# Mutating a nanobody against a DUF3783 protein

The target is a DUF3783 domain-containing protein from Vallitalea.

Target sequence: MGFEQINEEDTKKPIGRNCILIYGYTSEENKIIQKYSMQNSINECIIVNDDMLGIKISDLISDKTKKNDTKVNYKTGVKAKTILFNAVSNKAIHSFINSFKETSFKKPIYAVTTETSLKWKLGDLIKELVLEKMSMSKH

Starting nanobody, numbered sequentially along the chain: QLQLVESGGGLVQAGGSLRLSCTASGSTYNMGWFRQGPGKEREFVASIDWKDGDTYYVDSVKGRFTISRDNAKNTLYLQMNSLKSEDTAVYYCAANTSEFGRGDPHWGKGTRVTVSS

Backbone model:
Amino acid sequence: MGFEQINEEDTKKPIGRNCILIYGYTSEENKIIQKYSMQNSINECIIVNDDMLGIKISDLISDKTKKNDTKVNYKTGVKAKTILFNAVSNKAIHSFINSFKETSFKKPIYAVTTETSLKWKLGDLIKELVLEKMSMSKH
Amino acid sequence: QLQLVESGGGLVQAGGSLRLSCTASGSTYNMGWFRQGPGKEREFVASIDWKDGDTYYVDSVKGRFTISRDNAKNTLYLQMNSLKSEDTAVYYCAANTSEFGRGDPHWGKGTRVTVSS
């Protein structure tokens, strides 16, 4: 669920856009994260904010977040800096994480999207990632 | 067997503060606070990571509650400021005893917090 290394075998990529979603950083931090993304073969950065926590991840990466659903309130989320990789190779993920370590920024929770997680609202995924990291998930 | 003992609950007026404590009888790794209001499911409140000290909060308490721990005393704290009636609940300490966090956490018996208007 959520964090998973893409297998080189017959793994179909979700939607196929090479991108990351960035949540929980400041505007200044986002600029630096975008720079490191471009240096590490990540084509696009999608900066998401609290207003987007109620949006399904597949909609966020397919650019379907325009006016029709942008005002969905999501009050039960958990605040956690998070970076999600979509259709990014393992090599690029490791290279990005190494670049990120050169910053003084607080470490995010890293995860890779899956066919299952793409169907989740962003806020639900972030909460589950936190609970799993803390070994406090129901699963 | 690990025992978790919460204390610090009580009756407080809205806008007030309380500090909850949870003392563990043995070694713990990640720890956190959950709460359960009358007729509701237990919900996550805050947690603290054993390795890096990172803290996580549910949105409704972020900025008002502060989780911390004193490893020398095996004690977890929750400083609760600007309390609201919606914070009324039994607060449970949770801890895991596995370095890698497998399985359900251990739970305390809870401490009651009542916020009156």

All structures and binding effects described here are predicted by computation, and none has been measured.

## The binder loops around target Lys133 to Ser135

What happens when binder asparagine 30 is mutated to phenylalanine?

Result: The variant comes out behind the starting design in the prediction. Asn30 rests against target Met134, whereas with Phe30 the binder has no reliable placement. An aromatic ring often suits a methionine, but may be too bulky here.

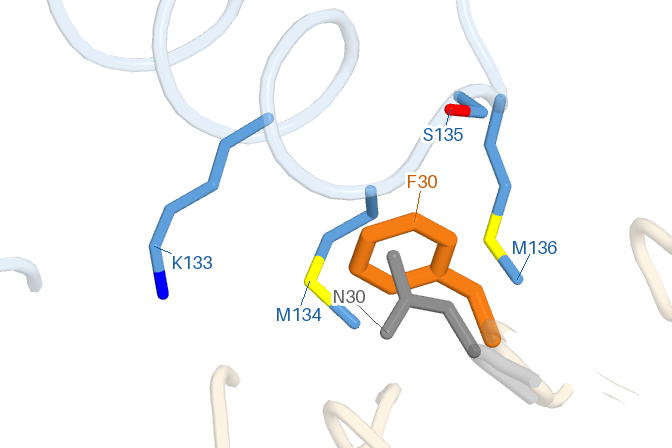
Asparagine 30 (gray) to phenylalanine (orange), with target Lys133, Met134, Ser135 and Met136 in blue. The close-ups each come from a single predicted structure, whose polar contacts are dashed; the text counts only contacts that most of the models share.

How does binder aspartate 49 to tyrosine fare?

Result: Predicted affinity is far lower. Asp49 forms a salt bridge with target Lys133 and lies against Met134. Tyrosine replaces the negative charge with a large ring, and either change could explain why no convincing complex emerges.

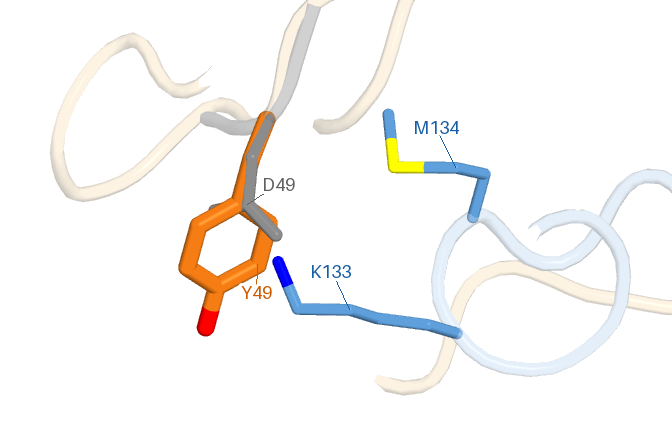
Aspartate 49 to tyrosine, beside target Lys133 and Met134.

What about phenylalanine 100 to leucine with glycine 103 to leucine, both in the binder's third loop, CDR3?

Result: This variant is expected to be a much weaker binder. Phe100 has no consistent target contact and Gly103 only grazes target Ser135, so contacts do not explain why the binding mode becomes uncertain. The loop may change shape, but neither mutation can be singled out.

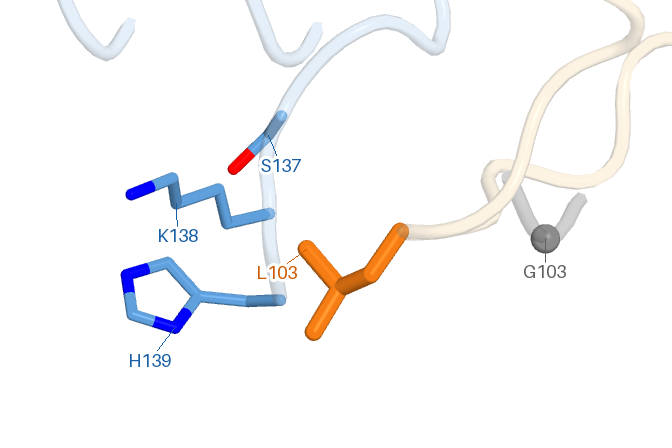
Glycine 103 to leucine, with target Ser137, Lys138 and His139.

What does binder aspartate 49 to glutamine do?

Result: It is expected to reduce affinity sharply, and the binder finds no clear position on the target. Glutamine can form hydrogen bonds, but it is neutral and longer than aspartate. Polarity alone seems a poor substitute for the salt bridge to target Lys133.

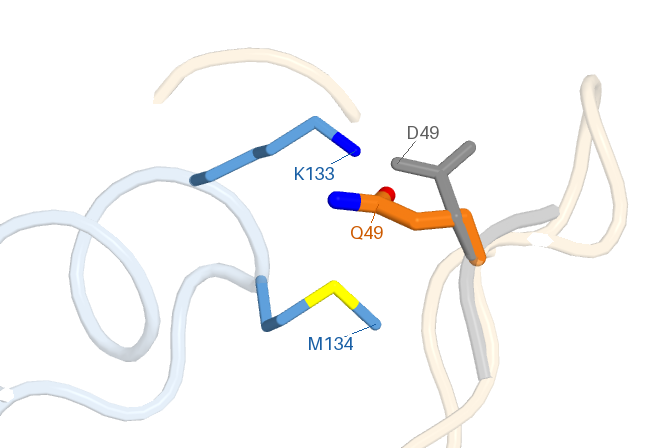
Aspartate 49 to glutamine, near target Lys133 and Met134.

How does the binder respond to glycine 32 to aspartate combined with tyrosine 56 to methionine?

Result: The pair falls far behind in the prediction. Gly32 only brushes target Met136, but Tyr56 lies across target Ala80, Ile109, Val130, Lys133 and Met134 and hydrogen-bonds to Lys133. The variant cannot be placed reliably. Losing the ring from this largely nonpolar patch could be responsible, as could adding a charge near Met136.

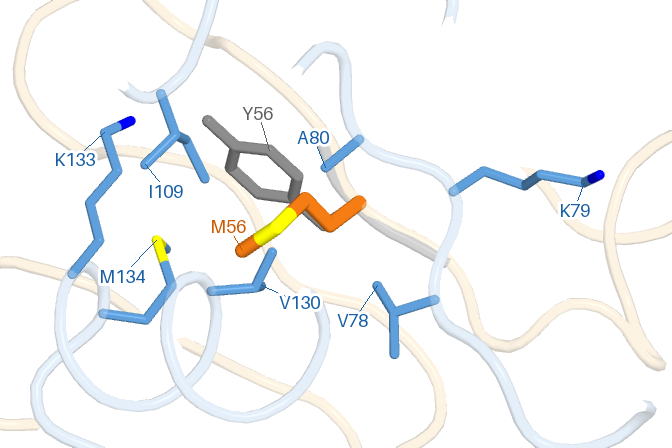
Tyrosine 56 to methionine, with target residues including Ala80, Ile109, Val130, Lys133 and Met134.

What follows from binder aspartate 49 to methionine?

Result: Predicted affinity drops steeply, and no dependable complex is modelled. Methionine could in principle pack against target Met134, but it offers Lys133 no countercharge. The starting design remains the incumbent, meaning the best so far.

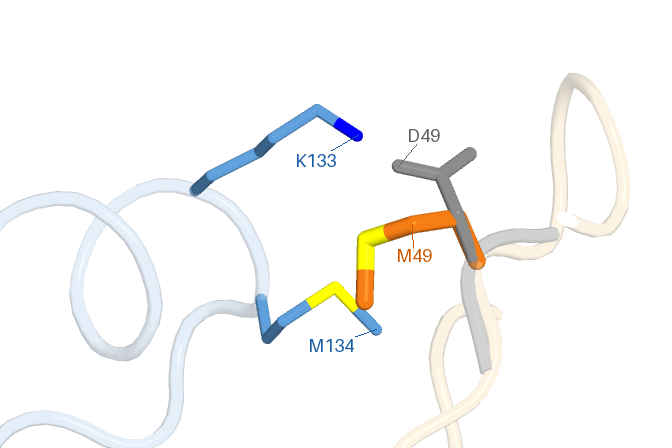
Aspartate 49 to methionine, next to target Lys133 and Met134.

What is the effect of binder asparagine 30 to aspartate together with aspartate 104 to glycine?

Result: The variant comes out ahead in the prediction and becomes the incumbent, carrying both mutations forward. Asp30 stays against target Met134 and adds a salt bridge to Lys133. Asp104 only skims target Ser137 and Lys138, and Gly104 meets Ser135 just as lightly.

Nearby, binder Phe44 gains contact with target Val130, and binder Asn96 meets Met134 and hydrogen-bonds to the Lys133 backbone. Target Lys133 loses its salt bridge to binder Asp52 and its hydrogen bond to Tyr56, while binder Asp49 parts from Met134. This variant alone cannot show which mutation helps.

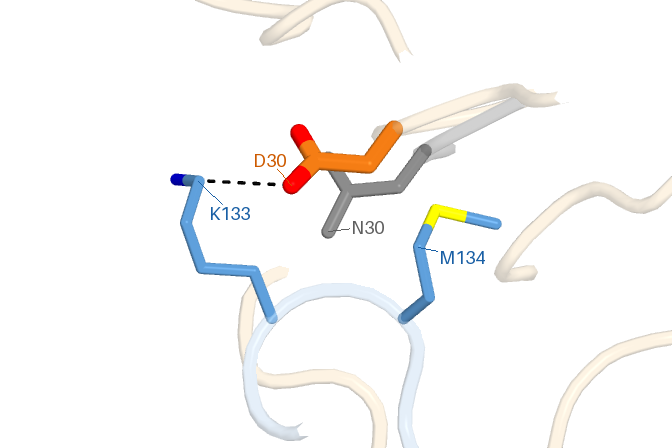
Asparagine 30 to aspartate, with target Lys133 and Met134.

## CDR3, its base and binder Asp49

What happens with alanine 95 to methionine, at the base of the binder's CDR3?

Result: The variant is expected to be a weaker binder than the incumbent. Neither side chain makes lasting contact with the target, but binder Pro105 loses its packing against target Ser135. The longer side chain may act indirectly by nudging the loop.

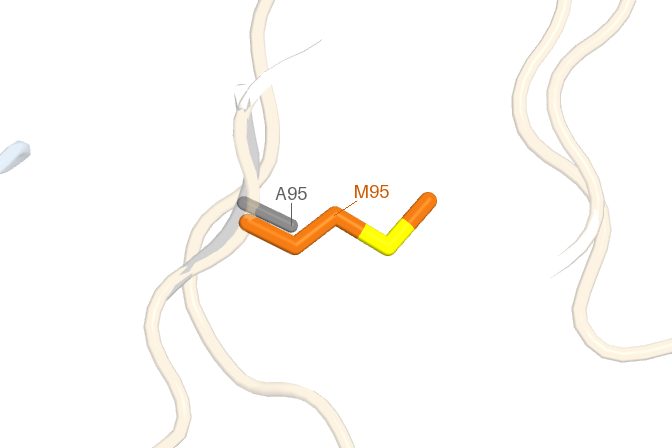
Alanine 95 to methionine, with no target residue near enough to draw.

How do binder arginine 102 to serine and proline 105 to alanine fare together?

Result: Predicted affinity is much lower. In the incumbent, Arg102 has only a glancing contact with target Ser135, while Pro105 sits against Ser135 and Met136. The variant has no well-defined binding mode. Losing proline's packing and rigidity is a plausible cause, though the arginine mutation may also contribute.

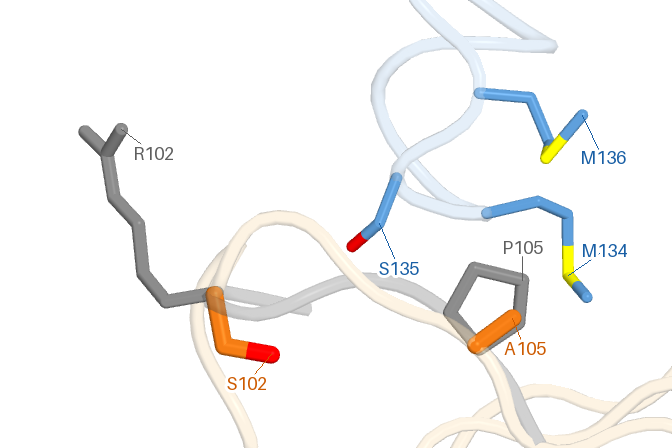
Arginine 102 to serine and proline 105 to alanine, with target Met134, Ser135 and Met136.

What about binder aspartate 49 to glycine?

Result: This lands far behind the incumbent in the prediction. The side chain that pairs with target Lys133 is gone, and the binder's placement becomes uncertain. Since aromatic, polar, hydrophobic and tiny replacements all fare badly, the missing carboxylate is a likelier common cause than crowding.

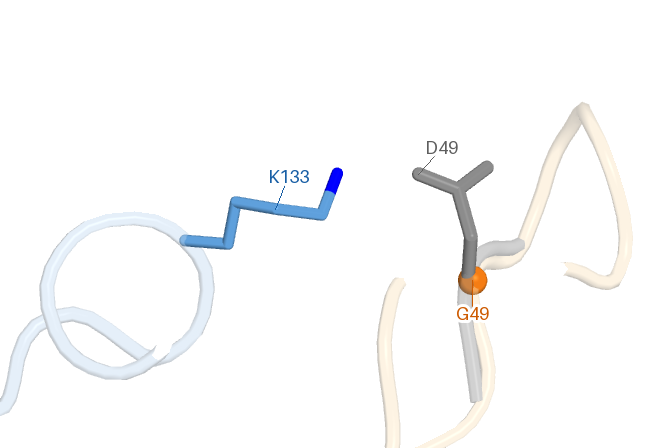
Aspartate 49 to glycine, beside target Lys133.

What does binder glycine 101 to glutamine change?

Result: A large reduction in affinity is expected. Gly101 hydrogen-bonds to target Ser135 through its backbone, whereas Gln101 yields no trustworthy complex. Glutamine has the same backbone groups, so the site may need glycine's small size or the backbone angles it allows.

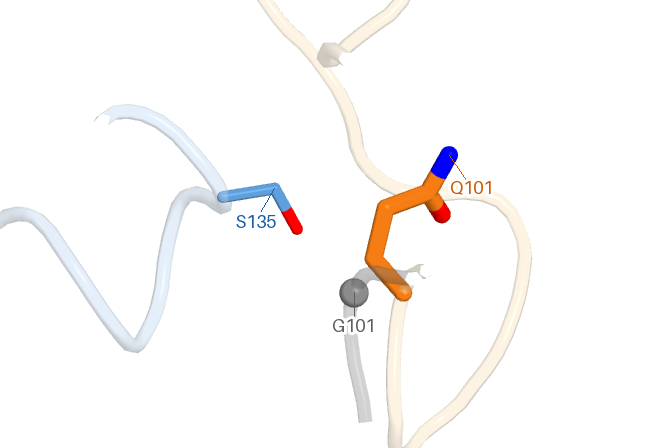
Glycine 101 to glutamine, near target Ser135.

How does binder alanine 95 to tyrosine compare with the incumbent?

Result: It is expected to be a far weaker binder. Ala95 has no regular target contact to lose, yet with Tyr95 the binder cannot be positioned with confidence. Taken with the methionine variant, this suggests that the base of the loop has little spare room.

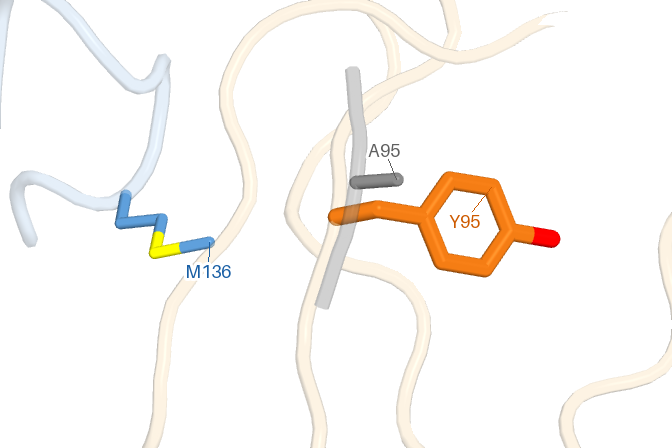
Alanine 95 to tyrosine, with target Met136.

And binder alanine 94 to tryptophan?

Result: Predicted affinity falls greatly. Ala94 only just reaches target Met134, and Trp94 gives no settled binding arrangement. The large ring probably crowds either the interface or the binder's own fold.

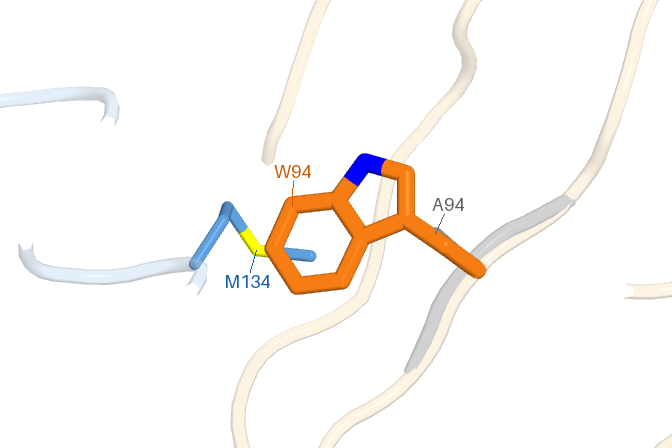
Alanine 94 to tryptophan, next to target Met134.

## The CDR1 and CDR2 side of the interface

What happens when binder aspartate 30 is mutated back to asparagine?

Result: Predicted affinity is higher, and this variant becomes the incumbent. Asn30 gives up the salt bridge to target Lys133, keeps its packing against Met134 and hydrogen-bonds to the Met134 backbone. Binder Asp49 and Tyr56 gain contact with Met134, and Tyr56 recovers its hydrogen bond to Lys133. Binder Phe34 and Phe44 lose contact with target Leu131 and Val130 respectively, and binder Asn96 loses its bond to the Lys133 backbone.

The only remaining difference from the start is aspartate 104 to glycine, so the earlier gain can be credited to that mutation. Its faint contacts do not explain the benefit, which may come from altered loop shape or charge.

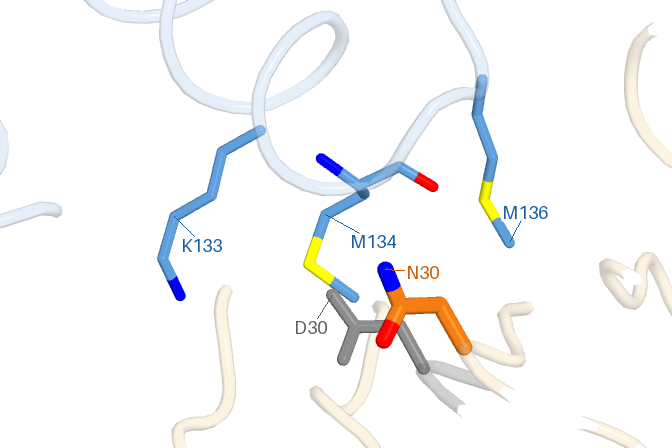
Aspartate 30 to asparagine, with target Lys133, Met134 and Met136.

What is the effect of binder aspartate 54 to asparagine?

Result: The mutation is expected to enhance affinity and joins the incumbent. Asp54 forms a salt bridge with target Lys106, while Asn54 instead hydrogen-bonds to the backbone of Lys107. An amide can donate a hydrogen bond where a carboxylate cannot, which may suit this target loop.

Binder Phe34 and Phe44 also regain target Leu131 and Val130. Binder Asn30 moves its hydrogen bond to the Lys133 backbone, and both it and Asp49 stop packing against target Met134.

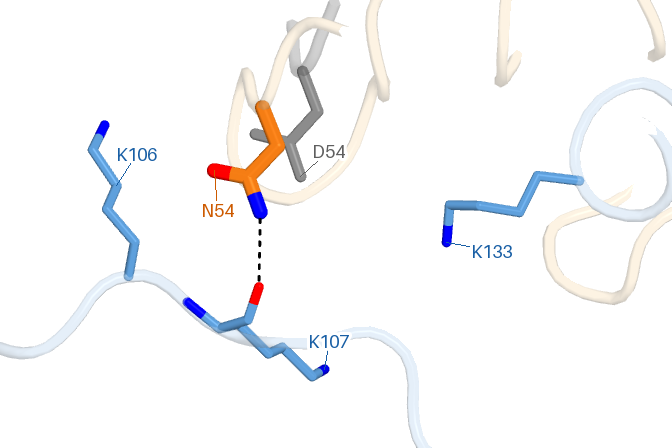
Aspartate 54 to asparagine, with target Lys106, Lys107 and Lys133.

How does binder tyrosine 56 to asparagine fare?

Result: The prediction puts it far behind the incumbent. Tyr56 covers target Ala80, Ile109, Val130 and Lys133, whereas the variant docks differently, with Asn56 against target Gln39. A small polar side chain probably cannot fill the patch that the ring occupies.

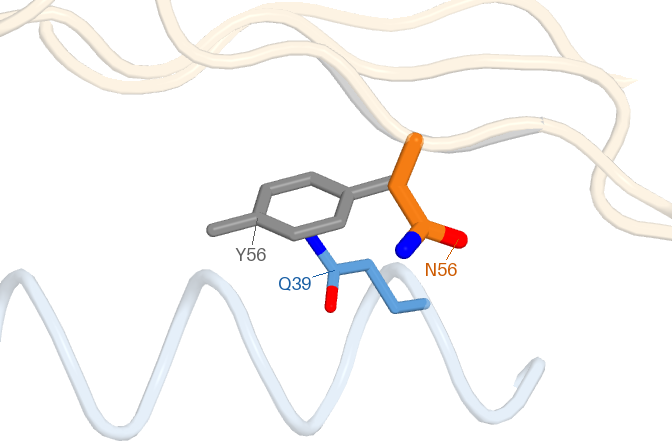
Tyrosine 56 to asparagine, with target Gln39.

## The whole interface

The best design overall carries aspartate 54 to asparagine and aspartate 104 to glycine. It comes out far ahead of the start in the prediction, although confidence in its modelled interface is only moderate.

Final sequence: QLQLVESGGGLVQAGGSLRLSCTASGSTYNMGWFRQGPGKEREFVASIDWKDGNTYYVDSVKGRFTISRDNAKNTLYLQMNSLKSEDTAVYYCAANTSEFGRGGPHWGKGTRVTVSS

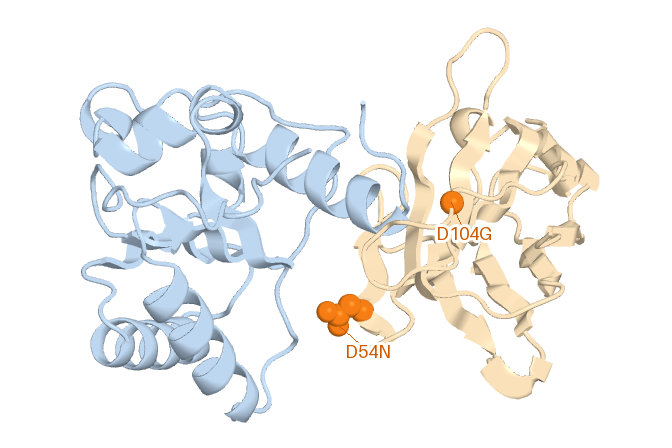
The final complex, with the target in pale blue, the binder in pale orange and the mutated positions 54 and 104 as orange spheres.

The predictions favor a binder with aspartate at 49 to pair with target Lys133, and tyrosine at 56 to cover the patch around target Ile109 and Val130. They prefer asparagine to aspartate at 30 and 54, where the amides bond to the target backbone, so an extra salt bridge is not automatically a gain. In CDR3 they favor glycine at 101 and 104, and possibly proline at 105.

Other modelled contacts are untested by mutation. Binder Phe34, Phe44 and Trp107 supply aromatic surfaces for target Val78, Val130, Leu131 and Met136. Binder Asp59 engages target Gly77 and Lys79, and binder Asn96 hydrogen-bonds to target Lys133 and Ser135.

The predictions argue against removing the charge at binder position 49, trading the ring at 56 for a small polar group, or adding bulk at 30, 94, 95 or 101.